# Fitting a minibinder to a Pseudomonas thioesterase

The target is a PaaI family thioesterase from Pseudomonas. Its site consists of a largely nonpolar helical surface, the adjoining loops and a polar patch on nearby strands. The binder has 71 residues, with an N-terminal loop and three helices at the interface.

Target sequence: MAGAEPIDRVVVHREQARSHIGSSVFNESLWEPAREAFSPFTAHPAAHQPRLWSMTPPVLKRMVNAQSEGFVMLNTLKKINSTSAFNRWAGFEVTRVEHGEAELTMAFRENDMAQYAGFLHAGLIGGLLDTACGFAAGTVAGNVLASHFSVNCLAPAVGEVFIVRGRVVKAGKKQVFAHAELFAQSGDQLKLVATGDAILVPVE

Starting binder: SGLNLSSMSPEELRELRDLAIEEIEELKANGKTEIMEEAASKIKVLLAQMKEDSIIYPVFKKLYRELQAAI

A model of the two together, with the target as the first chain:
């Protein structure tokens, strides 16, 4: 590729927009707390005895570190989620976060969210899948922007609560591939109603 | 860490718990009270953040009790 391809033209436009919005993102990144949460300098909120912790036996230390990192990631993504006006309006709640995985829930509000047949609007289906993919990618790559997003509507989205689970399929150097599944909950029943995939690009 | 406790079976969690208890017994035998106090302090914070019906909660609660008894 000689660098004069239409792809190069799209990248130039993307970078010009990122240069304006991207300086703001780089300087005020909502994902920086997630990366700082994996730092050994910020890993343990209740106790700052690094010398003693380094001498803790390996199984005990690994168990505590794993759970502590999980809570830090969860709280970080909850904070990032709360900064989105769309996510607040929709009522997305982050319920589980692990390395490469994120789960959110949303309570169904018929008057705000129903499409013409009374099912969850495809726009909100897409929003849930996109958010879960992005949050999952964020846990491994930090700040990311979606470059591609797809939705497969598998069944009518009927339920009282919607649960979306995102996971990283592959974390490459230049892009992250994520997959998400959306479930509708009615009483004790959980039904897969949609899937989605995303390609996410780490922000420099 | 590469450890994902929430994806482990109850049997795997019990195995890790028992290995960690052996480590606590060694700390006690060697008089490592400050290390045990640090670990107990961290676990106390984790327990306050956990749901009590989580399959992980009884594991950390047991470790906390073993540390407190060893101190």
């Amino acid at each position: 590729m000689a660098g004069a391809e239409p792809i190069d033209r799209v990248v130039v436009h993307r970078e010009q927009a990122r240069s304006h919005i991207g300086s703001s993102v780089f300087n005020e990144s909502l994902w920086e707390p997630a990366r700082e949460a994996f730092s050994p300098f910020t890993a343990h909120p209740a106790a700052h005895q690094p010398r003693l912790w380094s001498m803790t036996p390996p199984v005990l230390k690994r168990m505590v570190n794993a759970q502590s990192e999980g809570f830090v990631m969860l709280n970080t993504l909850k904070k990032i989620n709360s900064t989105s006006a769309f996510n607040r309006w929709a009522g997305f709640e982050v319920t589980r976060v692990e390395h490469g995985e994120a789960e959110l829930t949303m309570a169904f509000r018929e008057n705000d969210m129903a499409q013409y047949a009374g099912f969850l609007h495809a726009g909100l289906i897409g929003g849930l899948l996109d958010t879960a993919c992005g949050f999952a990618a964020g846990t491994v790559a930090g700040n990311v922007l979606a470059s591609h997003f797809s939705v497969n509507c598998l069944a009518p989205a009927v339920g009282e609560v919607f649960i979306v689970r995102g996971r990283v399929v592959k974390a490459g150097k230049k892009q992250v591939f994520a997959h998400a599944e959306l479930f509708a909950q009615s009483g004790d029943q959980l039904k897969l109603v949609a899937t989605g995939d995303a390609i996410l690009v780490p922000v420099e | 860490s590469g450890l994902n406790l929430s994806s482990m079976s109850p049997e795997e969690l019990r195995e890790l718990r028992d290995l960690a208890i052996e480590e606590i017994e060694e700390l006690k035998a060697n008089g490592k009270t400050e290390i045990m106090e640090e670990a107990a302090s961290k676990i106390k914070v984790l327990l306050a953040q956990m749901k009590e019906d989580s399959i992980i909660y009884p594991v950390f609660k047991k470790l906390y009790r073993e540390l407190q008894a060893a101190i």

All structures here are modelled, and every effect on binding comes from a calculation rather than a measurement. Each variant is made from and compared with the working design, meaning the best binder so far. Swaps are always in the binder.

## The helical surface and the binder's N-terminal loop

What happens on swapping glutamate 23 to isoleucine and methionine 50 to leucine? Glu23 lies against target Pro57, Pro58 and Val59 and hydrogen-bonds to the backbone of Val59 and Leu60. Met50 touches target Gln67 and Phe71.

Result: Predicted affinity decreases sharply, and the binder cannot be placed reliably. Isoleucine cannot make glutamate's side-chain hydrogen bonds, a plausible cause, although either swap could contribute.

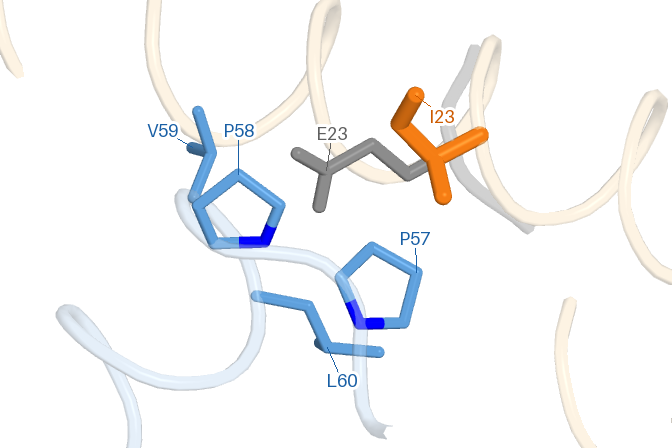
Glutamate 23 to isoleucine, overlaid on the earlier pose, with the old side chain gray, the new one orange and target Pro57 to Leu60 blue. Each close-up shows one of several predicted models, with close polar atoms joined by dashes; a bond that most other predictions lack is treated as absent in the text.

How do isoleucine 35 to phenylalanine and glutamine 49 to methionine fare? Both sit in the binder's second helix, where Ile35 meets target Met55 and Thr56, and Gln49 meets target Phe71.

Result: Computed binding goes far down, leaving no dependable model of the complex. The ring may be too bulky beside target Met55, but its effect cannot be separated from the loss of the glutamine.

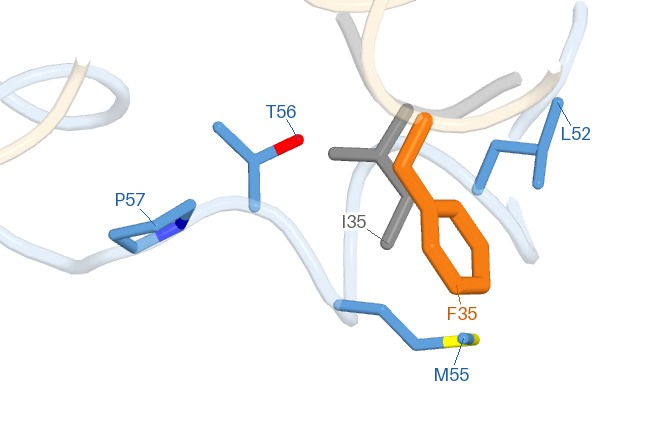
Isoleucine 35 to phenylalanine, overlaid on the earlier pose, near target Leu52, Met55, Thr56 and Pro57.

What does glutamate 23 to leucine do alone? It puts a hydrocarbon of similar size where the binder's first helix hydrogen-bonds to target Val59 and Leu60.

Result: The swap is predicted to be severely damaging, and no trustworthy pose emerges. These target residues lie at the start of a helix, where backbone NH groups lack their usual partners. Glutamate probably caps that helix end, accepting hydrogen bonds and complementing its partial positive charge, which leucine cannot do.

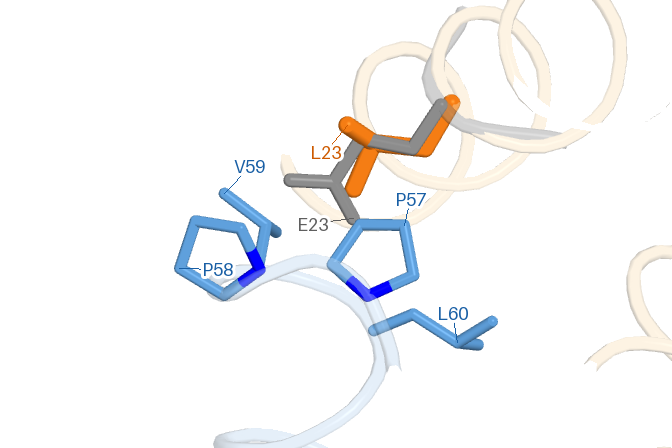
Glutamate 23 to leucine, overlaid on the earlier pose, beside target Pro57 to Leu60.

What follows from leucine 5 to tyrosine with alanine 20 to glutamate? Leu5, in the N-terminal loop, touches target Met63, while Ala20, in the first helix, rests against target Leu60.

Result: This variant is predicted to bind far more weakly, and its placement is uncertain. Pressing a larger, charged side chain against nonpolar Leu60 could be costly, though the tyrosine may share the blame.

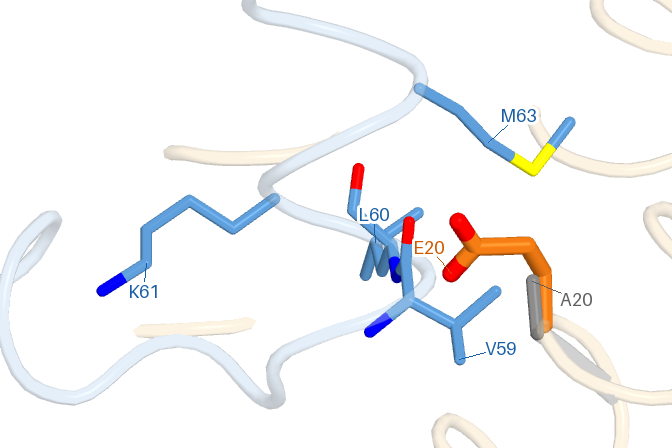
Alanine 20 to glutamate, overlaid on the earlier pose, with target Val59, Leu60, Lys61 and Met63.

And leucine 5 to phenylalanine by itself? Here an aromatic ring replaces the branched side chain next to target Met63.

Result: Predicted affinity increases, and this becomes the working design. Phe5 keeps target Met63, reaches Ala66 and Gln67, and hydrogen-bonds through its backbone to Glu98. Binder Asn4 and Ser6 gain hydrogen bonds to target Glu101 and Arg96, respectively, and binder Leu16 now meets target Val59. The ring seems to cover the helical surface more fully and settle the loop against the strands.

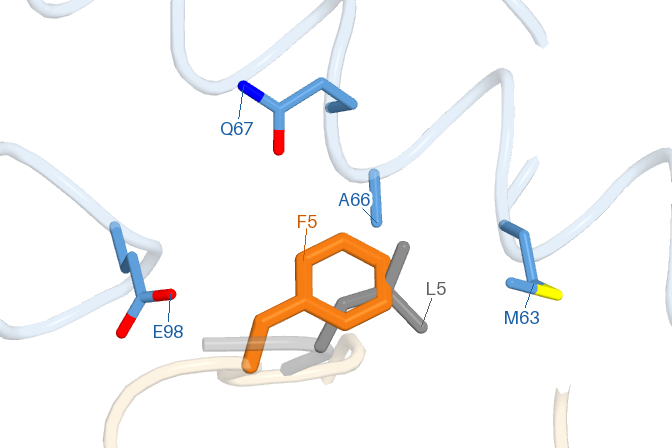
Leucine 5 to phenylalanine among target Met63, Ala66, Gln67 and Glu98.

## Along the target from Leu52 to Phe71

What comes of glycine 2 to alanine plus leucine 46 to tyrosine? Gly2 only grazes target Arg62, whereas Leu46, in the second helix, nestles among target Val64, Gln67, Ser68 and Phe71.

Result: The pair is expected to hurt binding greatly. Tyr46 keeps those neighbours and adds hydrogen bonds to target Ser68 and the Val64 backbone, but binder Phe60 loses contact with Val64. Ala2 brushes target Glu69. Tyrosine may wedge the surfaces apart despite its new bonds, though the loop swap could also matter.

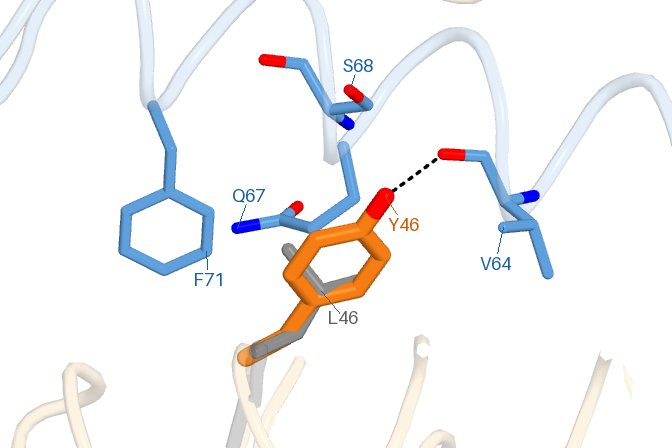
Leucine 46 to tyrosine, with the old binder overlaid on the new pose, among target Val64, Gln67, Ser68 and Phe71.

How does the binder respond to leucine 19 to methionine and glutamate 23 to tryptophan? Leu19 touches target Val59, at the helix end where Glu23 makes its hydrogen bonds.

Result: Computed binding goes down steeply, and the binder shifts. Trp23 contacts target Ile21 and Val59 without the backbone hydrogen bonds, while Met19 merely skims target Arg14, Gln16 and Val59. Losing the helix cap is again a likely explanation.

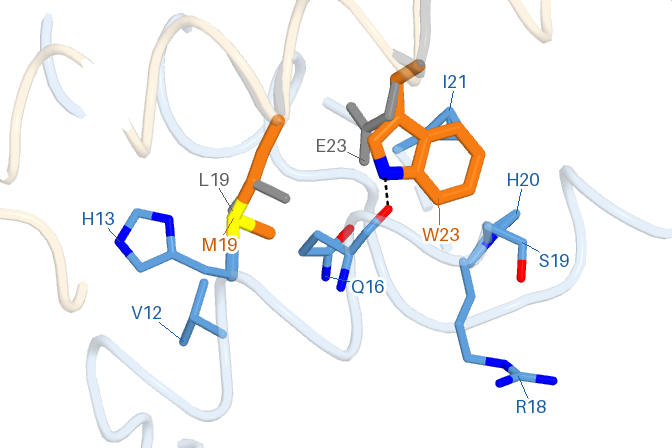
Glutamate 23 to tryptophan and leucine 19 to methionine, with the old binder overlaid on the new pose, near target residues including His13, Gln16 and Ile21.

What about leucine 46 to methionine alone? The side chain facing target Val64, Gln67, Ser68 and Phe71 stays nonpolar but becomes longer and unbranched.

Result: The variant is predicted to bind more weakly. Met46 reaches target Phe41 and loses Ser68, keeping its other neighbours. Leucine's compact, branched shape probably fits this spot better than a flexible chain does.

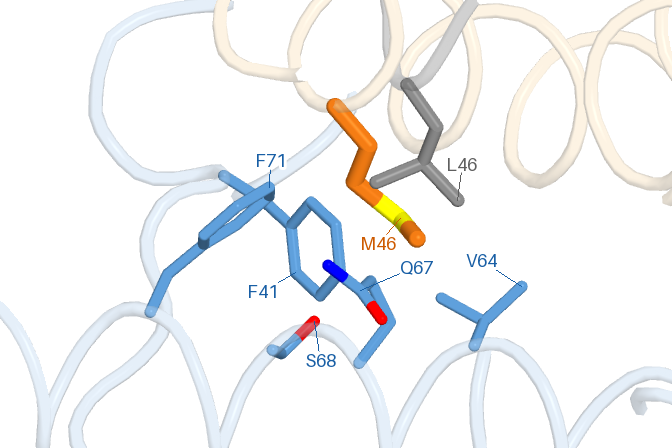
Leucine 46 to methionine among target Phe41, Val64, Gln67, Ser68 and Phe71.

What is the effect of alanine 20 to isoleucine with glutamine 49 to isoleucine? The original residues touch target Leu60 and Phe71, respectively.

Result: Predicted affinity decreases greatly, with no reliable docking arrangement. Position 20 may have room only for a small side chain, which would also fit the earlier glutamate variant, but neither tests that position alone.

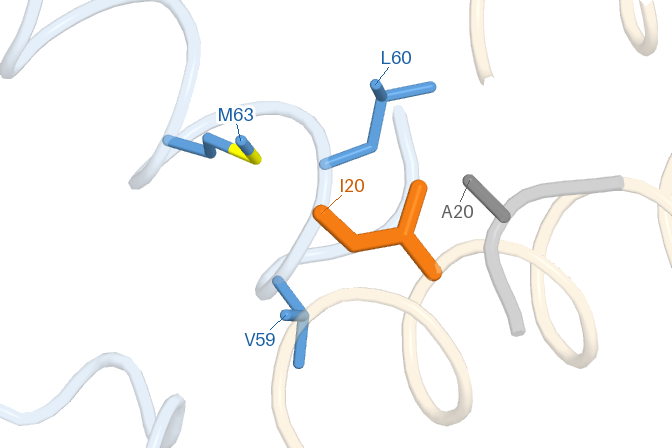
Alanine 20 to isoleucine beside target Val59, Leu60 and Met63.

Where do isoleucine 35 to glutamate and leucine 63 to isoleucine lead? Ile35 lies against target Met55 and Thr56, and binder Leu63, in the third helix, meets target Met63.

Result: The pair is predicted to be tolerated, with little net change, and is not kept. Ile63 still touches target Met63, but Glu35 has no lasting partner and the pose moves. Binder Glu38 and Lys42 gain contact with target Trp31, while binder Glu23 and Leu27 leave target Pro57 and Phe5 loses its backbone bond to target Glu98. These gains and losses may cancel.

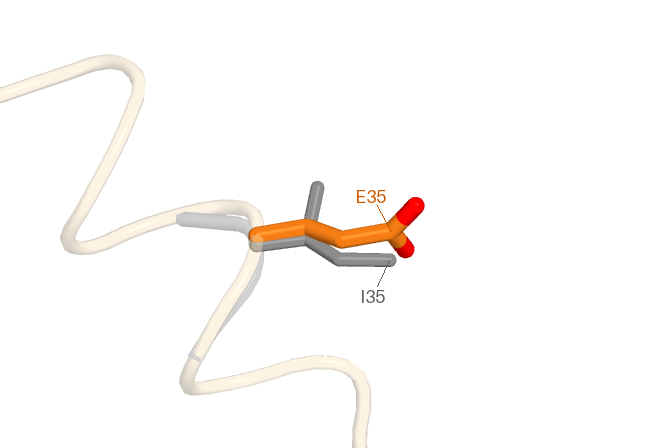
Isoleucine 35 to glutamate, with the old binder overlaid on the new pose and no target residue close enough to draw.

What happens with leucine 27 to valine and glutamate 34 to methionine? Leu27, in the first helix, leans on target Pro57, and Glu34, in the second, on target Leu52.

Result: Together they are predicted to be highly damaging, and the binder's position becomes unclear. Valine is shorter and less suited to helices, while methionine removes a charge. Without dependable contacts, the cause stays open.

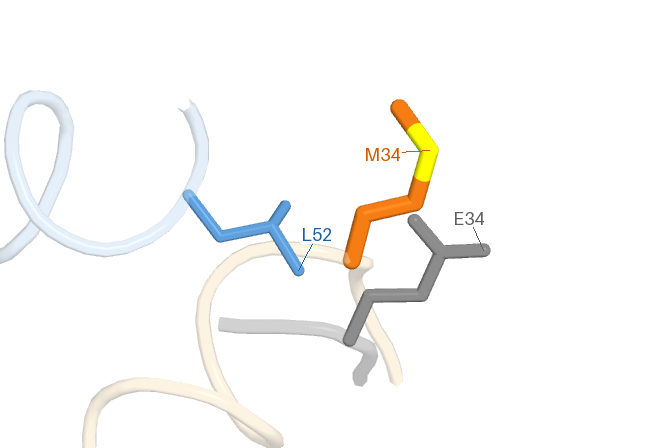
Glutamate 34 to methionine, overlaid on the earlier pose, next to target Leu52.

## The polar patch, the helix end and the rim

What do glycine 2 to asparagine and lysine 32 to arginine bring? Both lie in binder loops, with Gly2 just reaching target Arg62 and Lys32 making no consistent target contact.

Result: Computed binding goes up, and both swaps join the working design. Asn2 rests against target His99 and hydrogen-bonds to it, while Arg32 lightly touches target Met55. The added hold on the polar patch looks the likelier cause, though neither swap is tested separately.

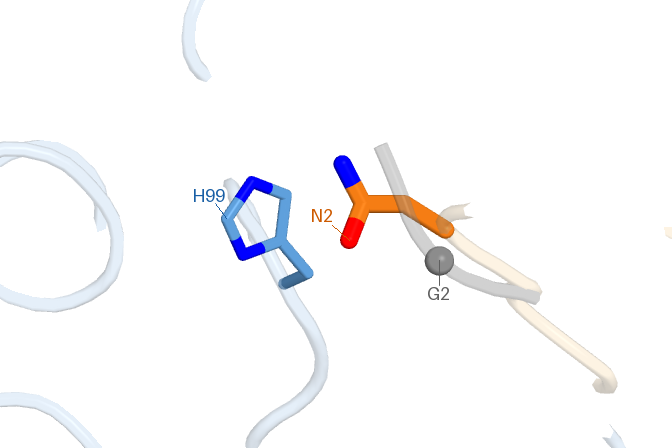
Glycine 2 to asparagine beside target His99.

How about glutamate 23 to arginine with glutamine 49 to asparagine? Glu23 bonds to the backbone of target Val59 and Leu60, and Gln49 lies against target Phe71.

Result: The variant is predicted to bind much more weakly and has no convincing pose. Arginine is a positively charged hydrogen-bond donor, so it should be a poor match for exposed backbone NH groups. The shorter Asn49 might also fall short of target Phe71.

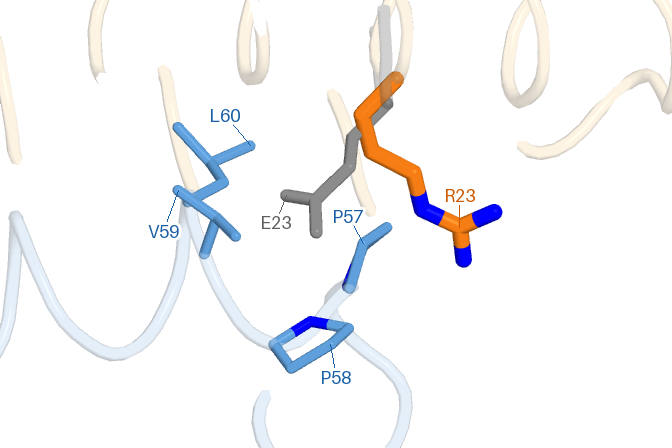
Glutamate 23 to arginine, overlaid on the earlier pose, facing target Pro57 to Leu60.

What follows from serine 6 to asparagine and valine 45 to glycine? Ser6 hydrogen-bonds to target Arg96 and Glu98, and Val45, in the second helix, touches target Phe41.

Result: These swaps are expected to hurt binding. Asn6 bonds only to target Glu98, and Gly45 loses its target contact. Binder Asn2 and Asn4 also lose hydrogen bonds to target His99, as does the Phe5 backbone to Glu98. The larger asparagine may unseat the loop, while glycine could loosen the helix.

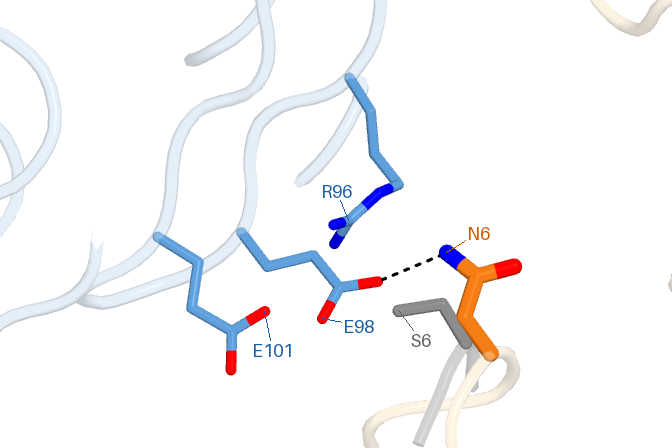
Serine 6 to asparagine with target Arg96, Glu98 and Glu101.

How do asparagine 2 to tyrosine and leucine 19 to glutamate fare? Asn2 touches and hydrogen-bonds to target His99, while Leu19 sits against target Val59.

Result: The variant is predicted to bind more tightly and becomes the working design. Tyr2 lies against His99 without the hydrogen bond, Glu19 retains Val59, and the backbone of binder Ser1 gains a hydrogen bond to target Arg62. Contact between the tyrosine and histidine rings may repay the lost bond, and glutamate's carbon stem can still meet valine. The share due to each swap is unknown.

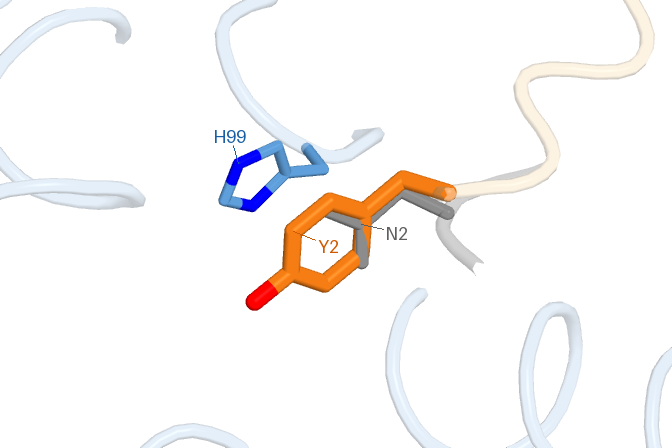
Asparagine 2 to tyrosine beside target His99.

What comes of phenylalanine 5 to leucine together with glutamate 23 to leucine? Phe5 contacts target Met63, Ala66 and Gln67, with a backbone bond to Glu98, and Glu23 engages target Pro57 to Leu60.

Result: Predicted affinity decreases drastically, and the complex cannot be modelled with confidence. Earlier single swaps favor the residue being removed at each position, so both losses probably count.

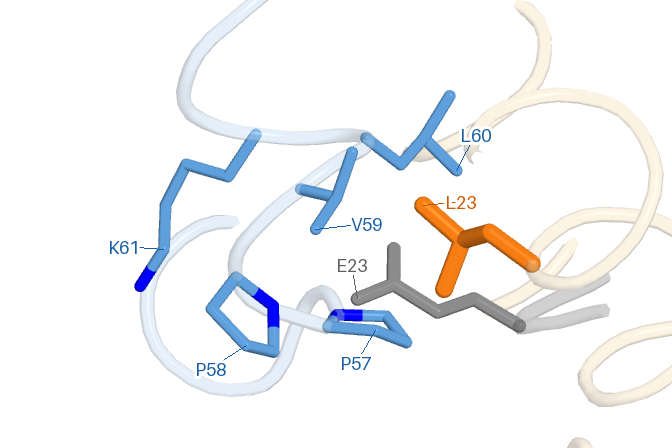
Glutamate 23 to leucine, overlaid on the earlier pose, alongside target Pro57 to Lys61.

What does serine 41 to leucine do? Ser41, in the second helix, makes only glancing contact with target Ala47.

Result: Computed binding is essentially unchanged, and the working design keeps serine. Leu41 sits more fully against Ala47, but a small contact at the rim may bury too little surface to matter.

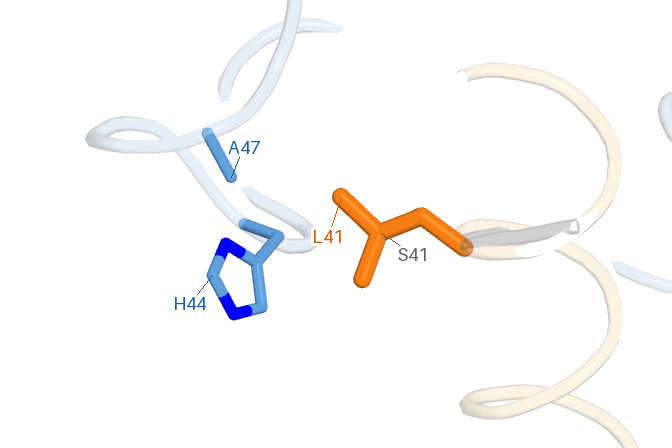
Serine 41 to leucine near target His44 and Ala47.

## The whole interface

The best design carries glycine 2 to tyrosine, leucine 5 to phenylalanine, leucine 19 to glutamate and lysine 32 to arginine. It is predicted to bind far more tightly than the starting binder, and its interface is modelled with confidence.

Final binder: SYLNFSSMSPEELRELRDEAIEEIEELKANGRTEIMEEAASKIKVLLAQMKEDSIIYPVFKKLYRELQAAI

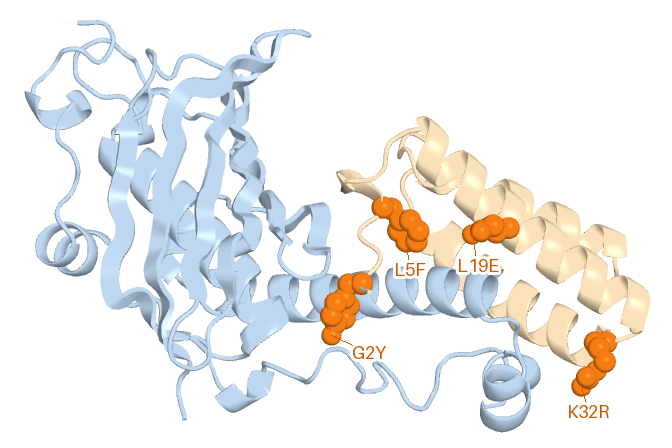
The final complex, with the target pale blue, the binder pale orange and the side chains that differ from the start as orange spheres.

The predictions favor a binder that covers the target's nonpolar helical surface and anchors itself with hydrogen bonds on either side. Single swaps give the clearest evidence: glutamate at position 23 for the backbone of target Val59 and Leu60, phenylalanine at 5 over target Met63, Ala66 and Gln67, and leucine at 46 between target Val64 and Phe71. Binder Leu3, Leu16, Ile43 and Phe60 add to the nonpolar face but are never varied.

Paired swaps suggest, less firmly, a small residue at 20, serine at 6 for target Arg96, Glu98 and Glu101, and a side chain at 2 that reaches target His99, such as tyrosine. The predictions argue against nonpolar or positive replacements for Glu23 and longer or bulkier residues at 46. They also warrant caution with Gln49, since every variant that changes it fares poorly, though always alongside another swap. New contacts appear worthwhile only when the existing packing and polar anchors survive.